Side-chain replacements in an antibody Fv against phosphoribosyl-AMP cyclohydrolase

The site on phosphoribosyl-AMP cyclohydrolase posed a mixed chemical problem. Leucines and aromatic rings, which favor burial, lay beside lysines, glutamates and an arginine, which are costly to remove from water without a polar partner. All structures and binding effects described here were predicted by computation, not measured.

Target sequence: MDKTIDDIDFEKSGGLVPVIVQDANTKEVLTLAYSNRESLELAKKTRKSWFYSRSRNKLWMKGEESGNTQEIKEILVDCDSDAIIYLVEPSGPACHTGERVCFHNELK

Starting Fv: VH: QVQLVQSGAEVKKPGASVKVSCKAFGYILTDYDMHWVRQAPGQGLEWVGWIFKSFGVTKYAQKFQGRVTMTRDTSISTAYMELSRLRSDDTAVYYCARDDDDTDNFIMDVWGQGTMVTVSS VL: DIQMTQSPSSVSASVGDRVTIACRASQDISNYLNWYQQRPGKAPQLLIYAADNLQSGVPSRFSGSGSGTDFTLTINSLQPEDFATYYCQQDRSNPLTFGGGTKLEIK

Predicted structure:
């Protein structure tokens, strides 16, 4: 059964859900960020990766200043409705450091 | 019963600013996005920009970027559009319009009556 | 920006006629197209959203069709209140853009 934004369990994690951003073609995980209901609504409406920053108390769109935006092709919801994947077509590096993916350092 | 009521007509000189108000009745202002659209005399509709229902997120058409500011005062259920450095080609009727958040679309389902802004020397 | 082209710019018709108005997008906008009616001296009113969905309260004589780049508004059996200007508007991407309008006049 398909899910709606109303099905997402924001309450479990204090109003936020983790969002994995994944390349729609290569399937690489590009980054992890967090969304509240409003940033998820914006993401669905605009088809761009929108997130919420708790420390700044603001919504933000990946690439809004750099131009490295991410067009969402599909939004996937896990079985518990408490985590989300954005399958995206990136227009540039996903990481603020300029790296293609944010997960490029290894834990030893 | 849903209604948007705008402030009255304005006459301004080039270089001035104008702030148009749009008061919402019959719904909660923070539940819906708001658009601003203008129409020069005898001309078509032109999108000025949009303000998301919360968090102060805005998007403006490029030609207005740097001259327009869209805000809201939720305590009085009122949205505002301020346009600065006015010039004669800003003469238009300015509309506020509520976005219907029930869809994936940017649709304008309820419109204000319009505010005529005239810019002349 | 996505340019929206309406045709014709004006059309004369009689009560009871069937009228079609075309709207073309400069690029594929899927079904992200809305239609508005503006009567003289009034604010626009939403008629159709997502290409072919009638807004609540809009008479069934209005219909929309199309997808991709080519869209049509059809008014069957024109009524006196239908003489107005009609605008298409894309909402596929910001900035939102309108067609130039089609004025429907009494013949």
């Amino acid at each position: 059964m398909d899910k709606t934004i109303d099905d997402i369990d924001f309450e479990k994690s204090g109003g936020l859900v983790p969002v994995i951003v994944q390349d729609a073609n290569t399937k690489e995980v590009l980054t992890l960020a967090y969304s509240n209901r409003e940033s998820l609504e914006l993401a669905k409406k605009t088809r761009k990766s929108w997130f919420y920053s708790r420390s700044r108390n603001k919504l933000w769109m990946k690439g809004e200043e750099s131009g490295n935006t991410q067009e969402i092709k599909e939004i996937l919801v896990d079985c518990d409705s408490d985590a989300i994947i954005y399958l995206v077509e990136p227009s540039g590096p996903a990481c603020h450091t300029g790296e293609r993916v944010c997960f490029h350092n290894e834990l030893k | 019963q849903v209604q948007l009521v705008q402030s009255g007509a304005e006459v301004k000189k080039p270089g001035a600013s104008v702030k148009v108000s749009c008061k919402a009745f019959g719904y909660i202002l923070t539940d819906y996005d708001m658009h601003w659209v203008r129409q020069a005399p005898g001309q078509g509709l032109e999108w000025v920009g949009w303000i998301f229902k919360s968090f102060g997120v805005t998007k403006y058409a490029q030609k207005f970027q740097g001259r327009v500011t869209m805000t809201r005062d939720t305590s009085i259920s009122t949205a505002y559009m301020e346009l600065s450095r006015l010039r004669s080609d800003d003469t238009a009727v300015y509309y506020c319009a509520r976005d219907d958040d029930d869809t994936d679309n940017f649709i304008m389902d309820v419109w204000g009556q319009g505010t005529m802004v005239t810019v002349s020397s | 920006d996505i340019q929206m082209t309406q045709s014709p710019s004006s059309v004369s018709a009689s009560v009871g006629d069937r009228v079609t108005i075309a709207c073309r997008a400069s690029q594929d906008i899927s079904n992200y197209l809305n239609w508005y009616q503006q009567r003289p001296g009034k604010a626009p009113q939403l008629l159709i959203y997502a290409a072919d969905n009638l807004q609540s309260g809009v008479p069934s004589r209005f219909s929309g069709s199309g997808s991709g780049t080519d869209f049509t508004l059809t008014i069957n059996s024109l009524q006196p209140e239908d003489f107005a200007t009609y605008y298409c508007q894309q909402d596929r991407s910001n900035p939102l853009t309108f067609g130039g309008g089609t004025k429907l006049e009494i013949k």

Numbering ran sequentially along each chain. Binder residues are marked VH or VL, and all others belong to the target. Each mutant was made from and compared with the incumbent, the best design up to that point.

With VH Asp104 to Lys introduced in CDR-H3, predicted affinity held about steady. The aspartate had formed a salt bridge with target Lys44, whereas the lysine only rested against it, suggesting that this charge pair contributed little. The replacement was not kept.

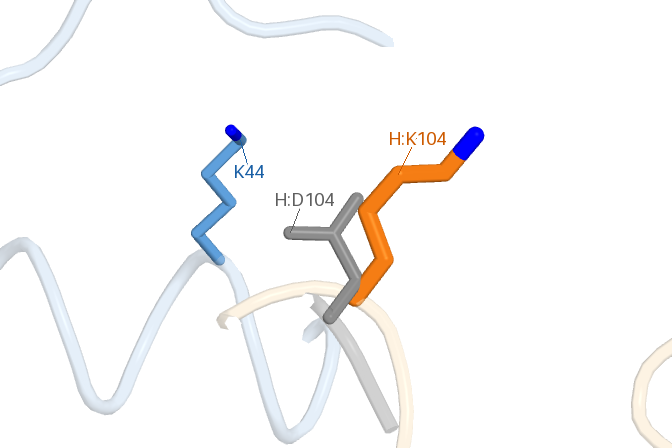
VH Asp104 to Lys near target Lys44, with the old side chain gray, the new one orange and the target blue. Dashes in these pictures mark polar contacts in a single prediction; the description keeps to bonds found in a majority of the models.

The VH Ser54 to Gly mutant, in CDR-H2, was set against the incumbent, and its computed binding was far inferior. The serine had only grazed target Glu38, yet the mutant could not be placed reliably. So slight a contact did not explain the loss; glycine may have loosened the loop.

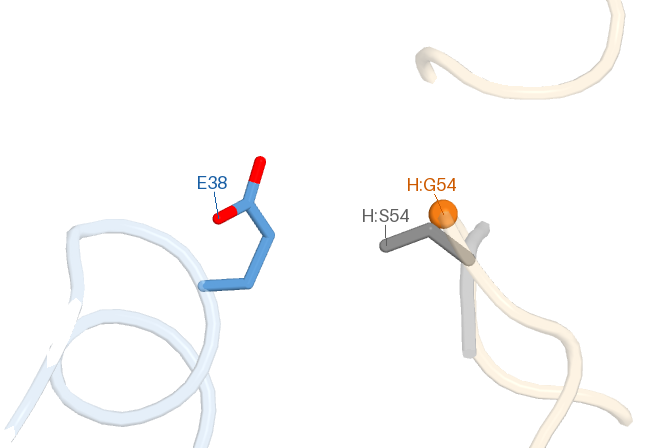
VH Ser54 to Gly, overlaid on the earlier pose, near target Glu38.

With VH Phe52 to Lys in CDR-H2, the Fv was expected to bind far worse. The ring had lain against target Glu38, Leu42 and Leu59, and no dependable pose remained. A charged amine probably suited the two leucines poorly.

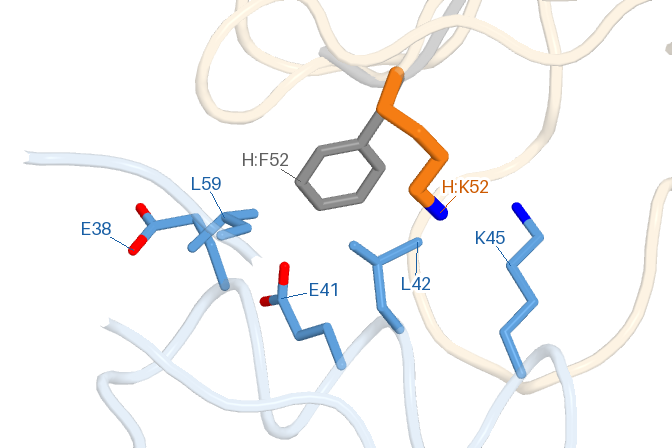
VH Phe52 to Lys, overlaid on the earlier pose, with target Glu38, Leu42 and Leu59.

Per the model, VH Asp99 to Thr in CDR-H3 probably lowered affinity sharply. The aspartate had formed a salt bridge with target Lys45, which neutral threonine could not reproduce. The mutant's placement was uncertain, but the result suggested that Lys45 needed this countercharge.

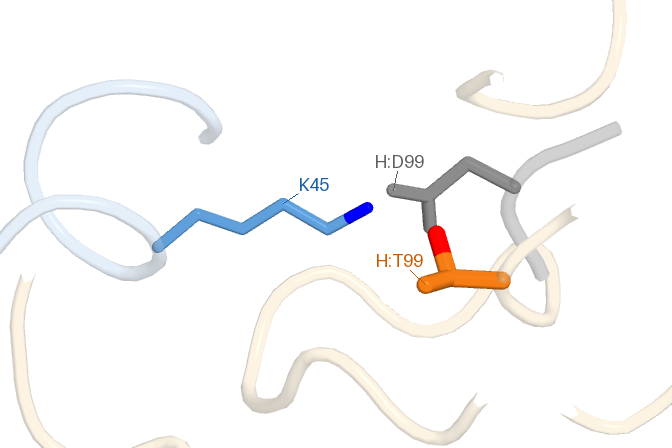
VH Asp99 to Thr beside target Lys45.

For the CDR-H2 mutant combining VH Phe55 to Leu and VH Val57 to Tyr, predicted affinity declined steeply. The phenylalanine had covered target Glu38, Tyr52 and Leu59, and the valine had met target Leu42, Trp50 and Leu59. No reliable pose emerged, and either lost ring surface or crowding by tyrosine could have been responsible.

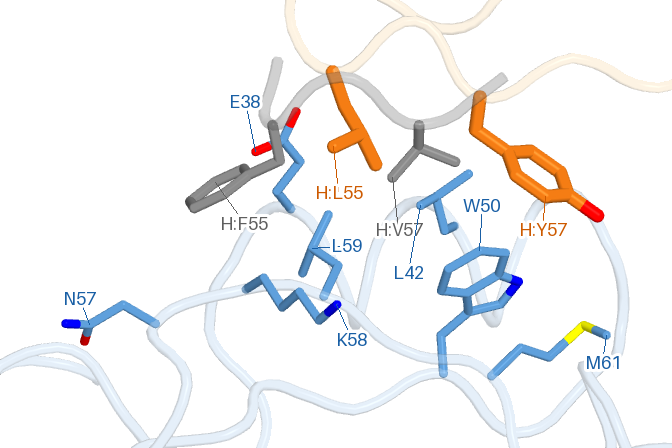
VH Phe55 to Leu and VH Val57 to Tyr with target Glu38, Leu42, Trp50 and Leu59.

The Fv bearing VH Thr103 to Glu in CDR-H3 was predicted to bind better than the incumbent. Threonine had made no consistent contact, whereas the longer glutamate reached target Ile5 and Lys44, where its negative charge plausibly complemented the lysine. This mutant became the incumbent.

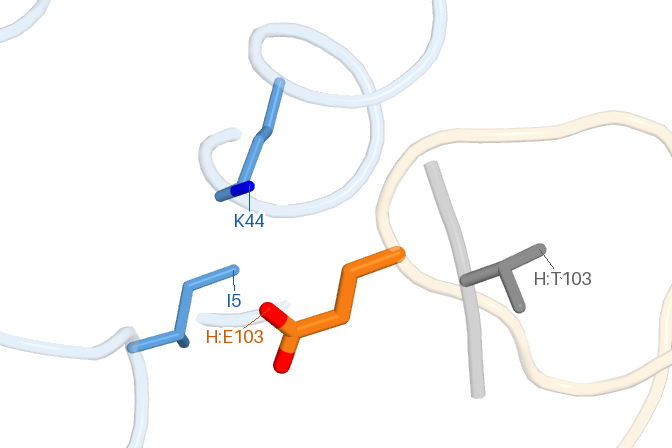
VH Thr103 to Glu with target Ile5 and Lys44.

With VH Phe55 to Gly introduced, computed affinity fell sharply. Glycine removed the ring that had met target Glu38, Tyr52 and Leu59, and the binding orientation became uncertain. Lost packing and a more flexible backbone were both possible causes.

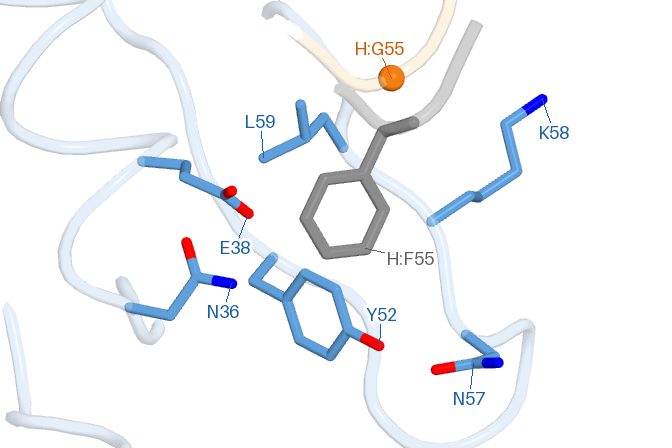
VH Phe55 to Gly with target Glu38, Tyr52 and Leu59.

The mutant pairing VH Lys53 to Asp with VH Phe55 to Ser, both in CDR-H2, was far inferior to the incumbent in modelled binding. It gave up a salt bridge to target Glu41 along with the ring's packing, and yielded no trustworthy pose. Aspartate may have repelled Glu41, but the two effects could not be separated.

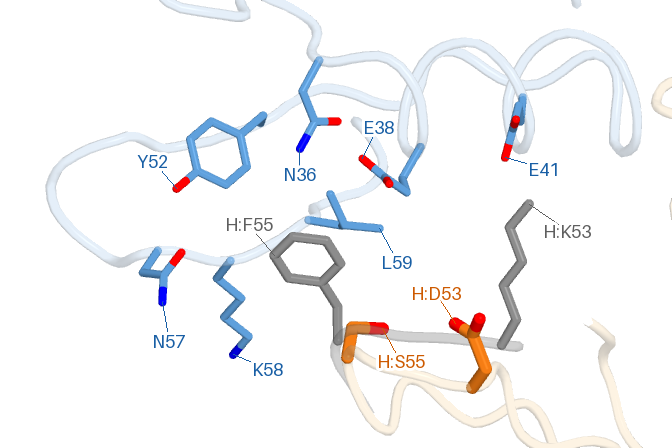
VH Lys53 to Asp and VH Phe55 to Ser, overlaid on the earlier pose, with target Glu41, Tyr52 and Leu59.

With VH Phe52 to Glu in place, the Fv was expected to bind far worse. It could not be positioned with confidence. A carboxylate was presumably a poor substitute for a ring against target Leu42 and Leu59, particularly beside acidic Glu38.

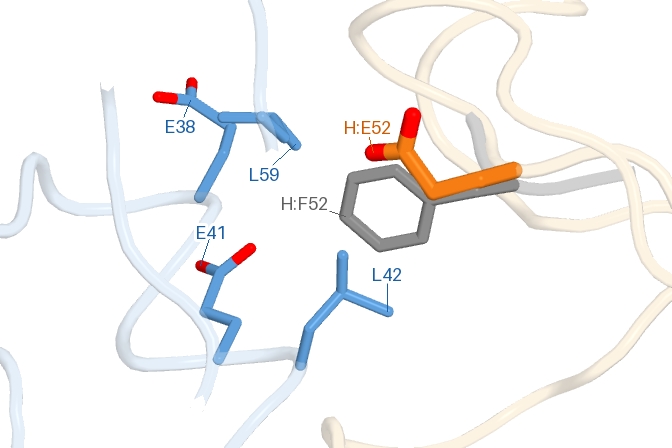
VH Phe52 to Glu, overlaid on the earlier pose, with target Glu38, Leu42 and Leu59.

Per the model, VH Phe52 to Val probably reduced affinity greatly. Again no pose was well defined. Valine is nonpolar but short, so hydrophobicity alone seemed insufficient, and spanning the target leucines apparently took the ring's size and shape.

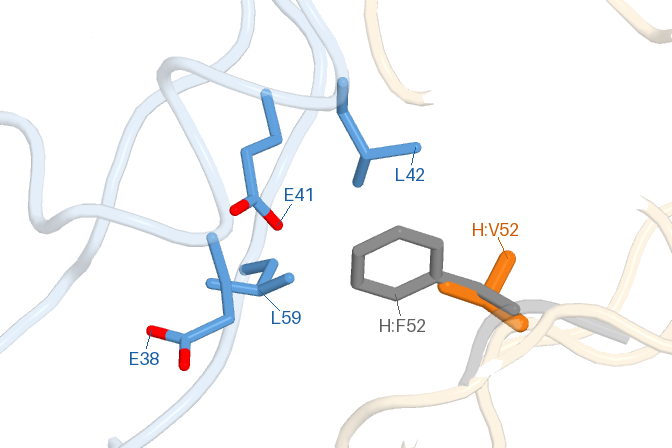
VH Phe52 to Val, overlaid on the earlier pose, with target Glu38, Leu42 and Leu59.

For the mutant combining VH Asp102 to Asn in CDR-H3 and VL Asn94 to Leu in CDR-L3, predicted affinity improved. VH residue 102 only brushed target Lys45 before and after, and VL residue 94 had no persistent contact in either form. Elsewhere, VH Val57 regained a contact with target Leu42 seen in the starting design. The contacts did not clearly explain the gain or single out either replacement, and both were carried forward.

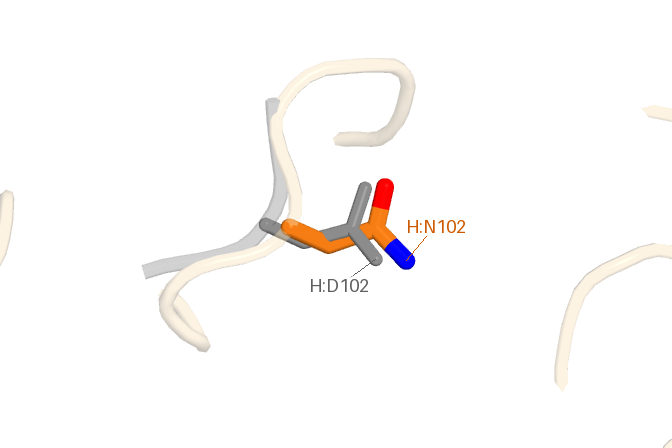
VH Asp102 to Asn, with no target residue close enough to draw.

The Fv bearing VH Asn102 to Tyr was predicted to bind worse than the incumbent. Tyrosine found no steady partner. VH Glu103 and VH Asp104 lost salt bridges to target Lys44, and VH Asn105 lost a backbone hydrogen bond to Lys45, although VH Asp104 gained a bridge to Arg47. The bulky ring may have rearranged the loop.

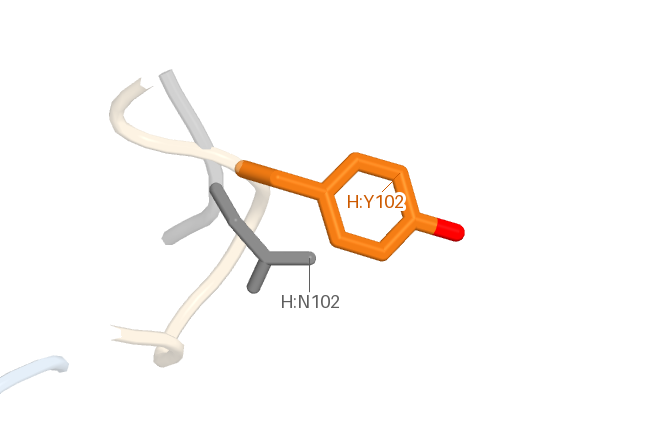
VH Asn102 to Tyr, with no target residue close enough to draw.

With VH Phe55 to Gly introduced into this newer incumbent, modelled affinity fell. This time a pose was retained, in which glycine scarcely reached target Leu59. VH Phe52 also left Leu59 and VH Asn105 lost its backbone hydrogen bond to Lys45, suggesting that the missing ring had supported contacts beyond its own.

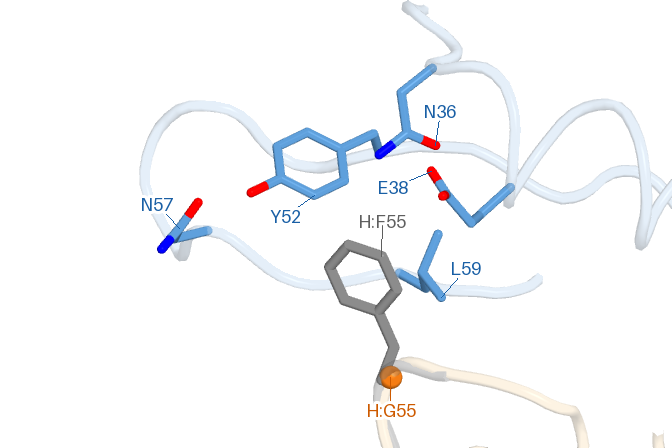
VH Phe55 to Gly near target Glu38, Tyr52 and Leu59.

The mutant with VH Phe52 to Tyr and VH Phe55 to Tyr was set against the incumbent, and its computed binding was far inferior. VH Tyr52 gained a hydrogen bond to target Glu41 but lost Leu59, while VH Tyr55 gained one to target Asn36 but lost target Tyr52. VH Val57 also parted from Leu42. The new polar bonds apparently did not repay the disturbed packing, though neither replacement was tested alone.

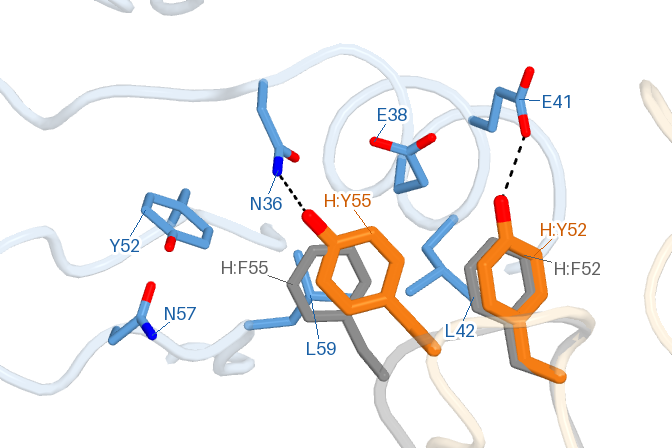
VH Phe52 to Tyr and VH Phe55 to Tyr with target Asn36, Glu41, Tyr52 and Leu59.

With VH Asn105 to Tyr in CDR-H3, the Fv was expected to bind better. The position kept its backbone hydrogen bond to target Lys45, VH Asn102 gained another to that residue, and VL Tyr32 recovered a hydrogen bond to Arg47. The ring made no new target contact, so it may have acted through loop conformation. This mutant became the incumbent.

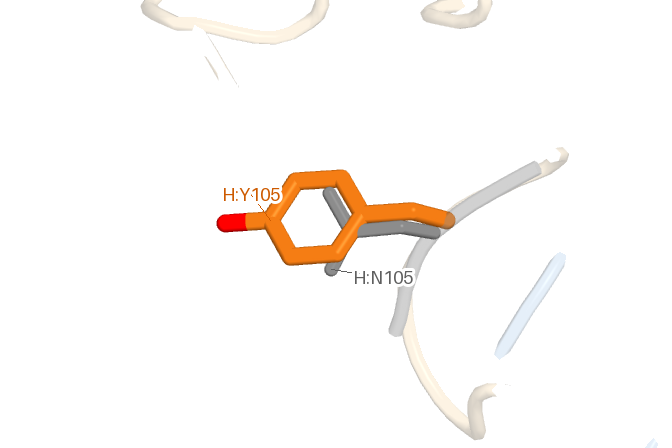
VH Asn105 to Tyr, with no target residue close enough to draw.

For VH Phe55 to Gly on that background, predicted affinity declined. Packing against target Glu38, Tyr52 and Leu59 dwindled to a marginal contact with Leu59. A new hydrogen bond between the backbones of VH Glu103 and target Lys45 apparently did not compensate, and the incumbent stood.

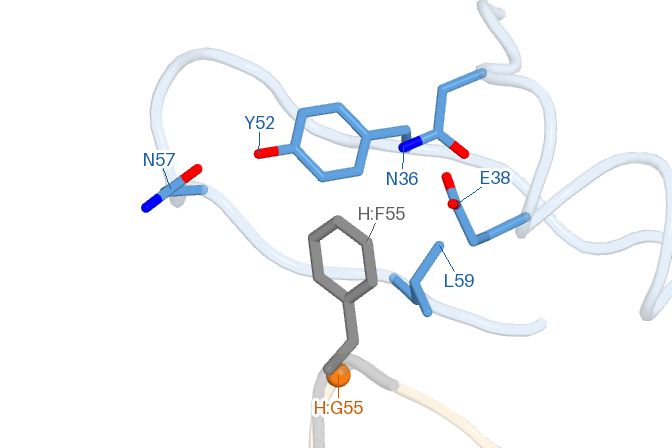
VH Phe55 to Gly beside target Glu38, Tyr52 and Leu59.

The best design overall carried VH Asp102 to Asn, VH Thr103 to Glu, VH Asn105 to Tyr and VL Asn94 to Leu. Its predicted binding was far better than that of the starting Fv, and its interface was modelled with moderate confidence.

Final Fv: VH: QVQLVQSGAEVKKPGASVKVSCKAFGYILTDYDMHWVRQAPGQGLEWVGWIFKSFGVTKYAQKFQGRVTMTRDTSISTAYMELSRLRSDDTAVYYCARDDDNEDYFIMDVWGQGTMVTVSS VL: DIQMTQSPSSVSASVGDRVTIACRASQDISNYLNWYQQRPGKAPQLLIYAADNLQSGVPSRFSGSGSGTDFTLTINSLQPEDFATYYCQQDRSLPLTFGGGTKLEIK

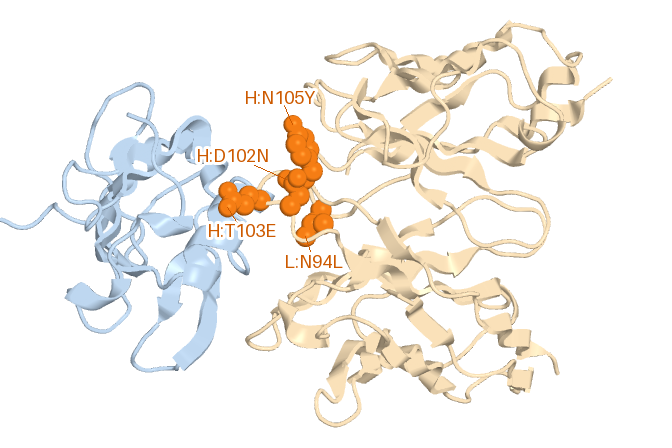
The final complex, with the target pale blue, the binder pale orange and side chains that differ from the start as orange spheres.

Taken together, the predictions favored phenylalanines at VH 52 and 55 over the patch formed by target Glu38, Leu42, Tyr52 and Leu59, serine rather than glycine at VH 54, and aspartate at VH 99 opposite Lys45. They also favored glutamate at VH 103 near Lys44, tyrosine at VH 105, and VH Asn102 together with VL Leu94, while VH 104 tolerated charge reversal. Salt bridges from VH Asp33 to Lys45, VH Lys53 to Glu41, VH Lys59 to Glu64 and VL Arg92 to Glu71 also featured in the modelled interface, but were not tested individually. The predictions disfavored charged or small side chains at VH 52, removing the ring at VH 55, hydroxylating both rings at once, losing the charge at VH 99, and tyrosine at VH 102.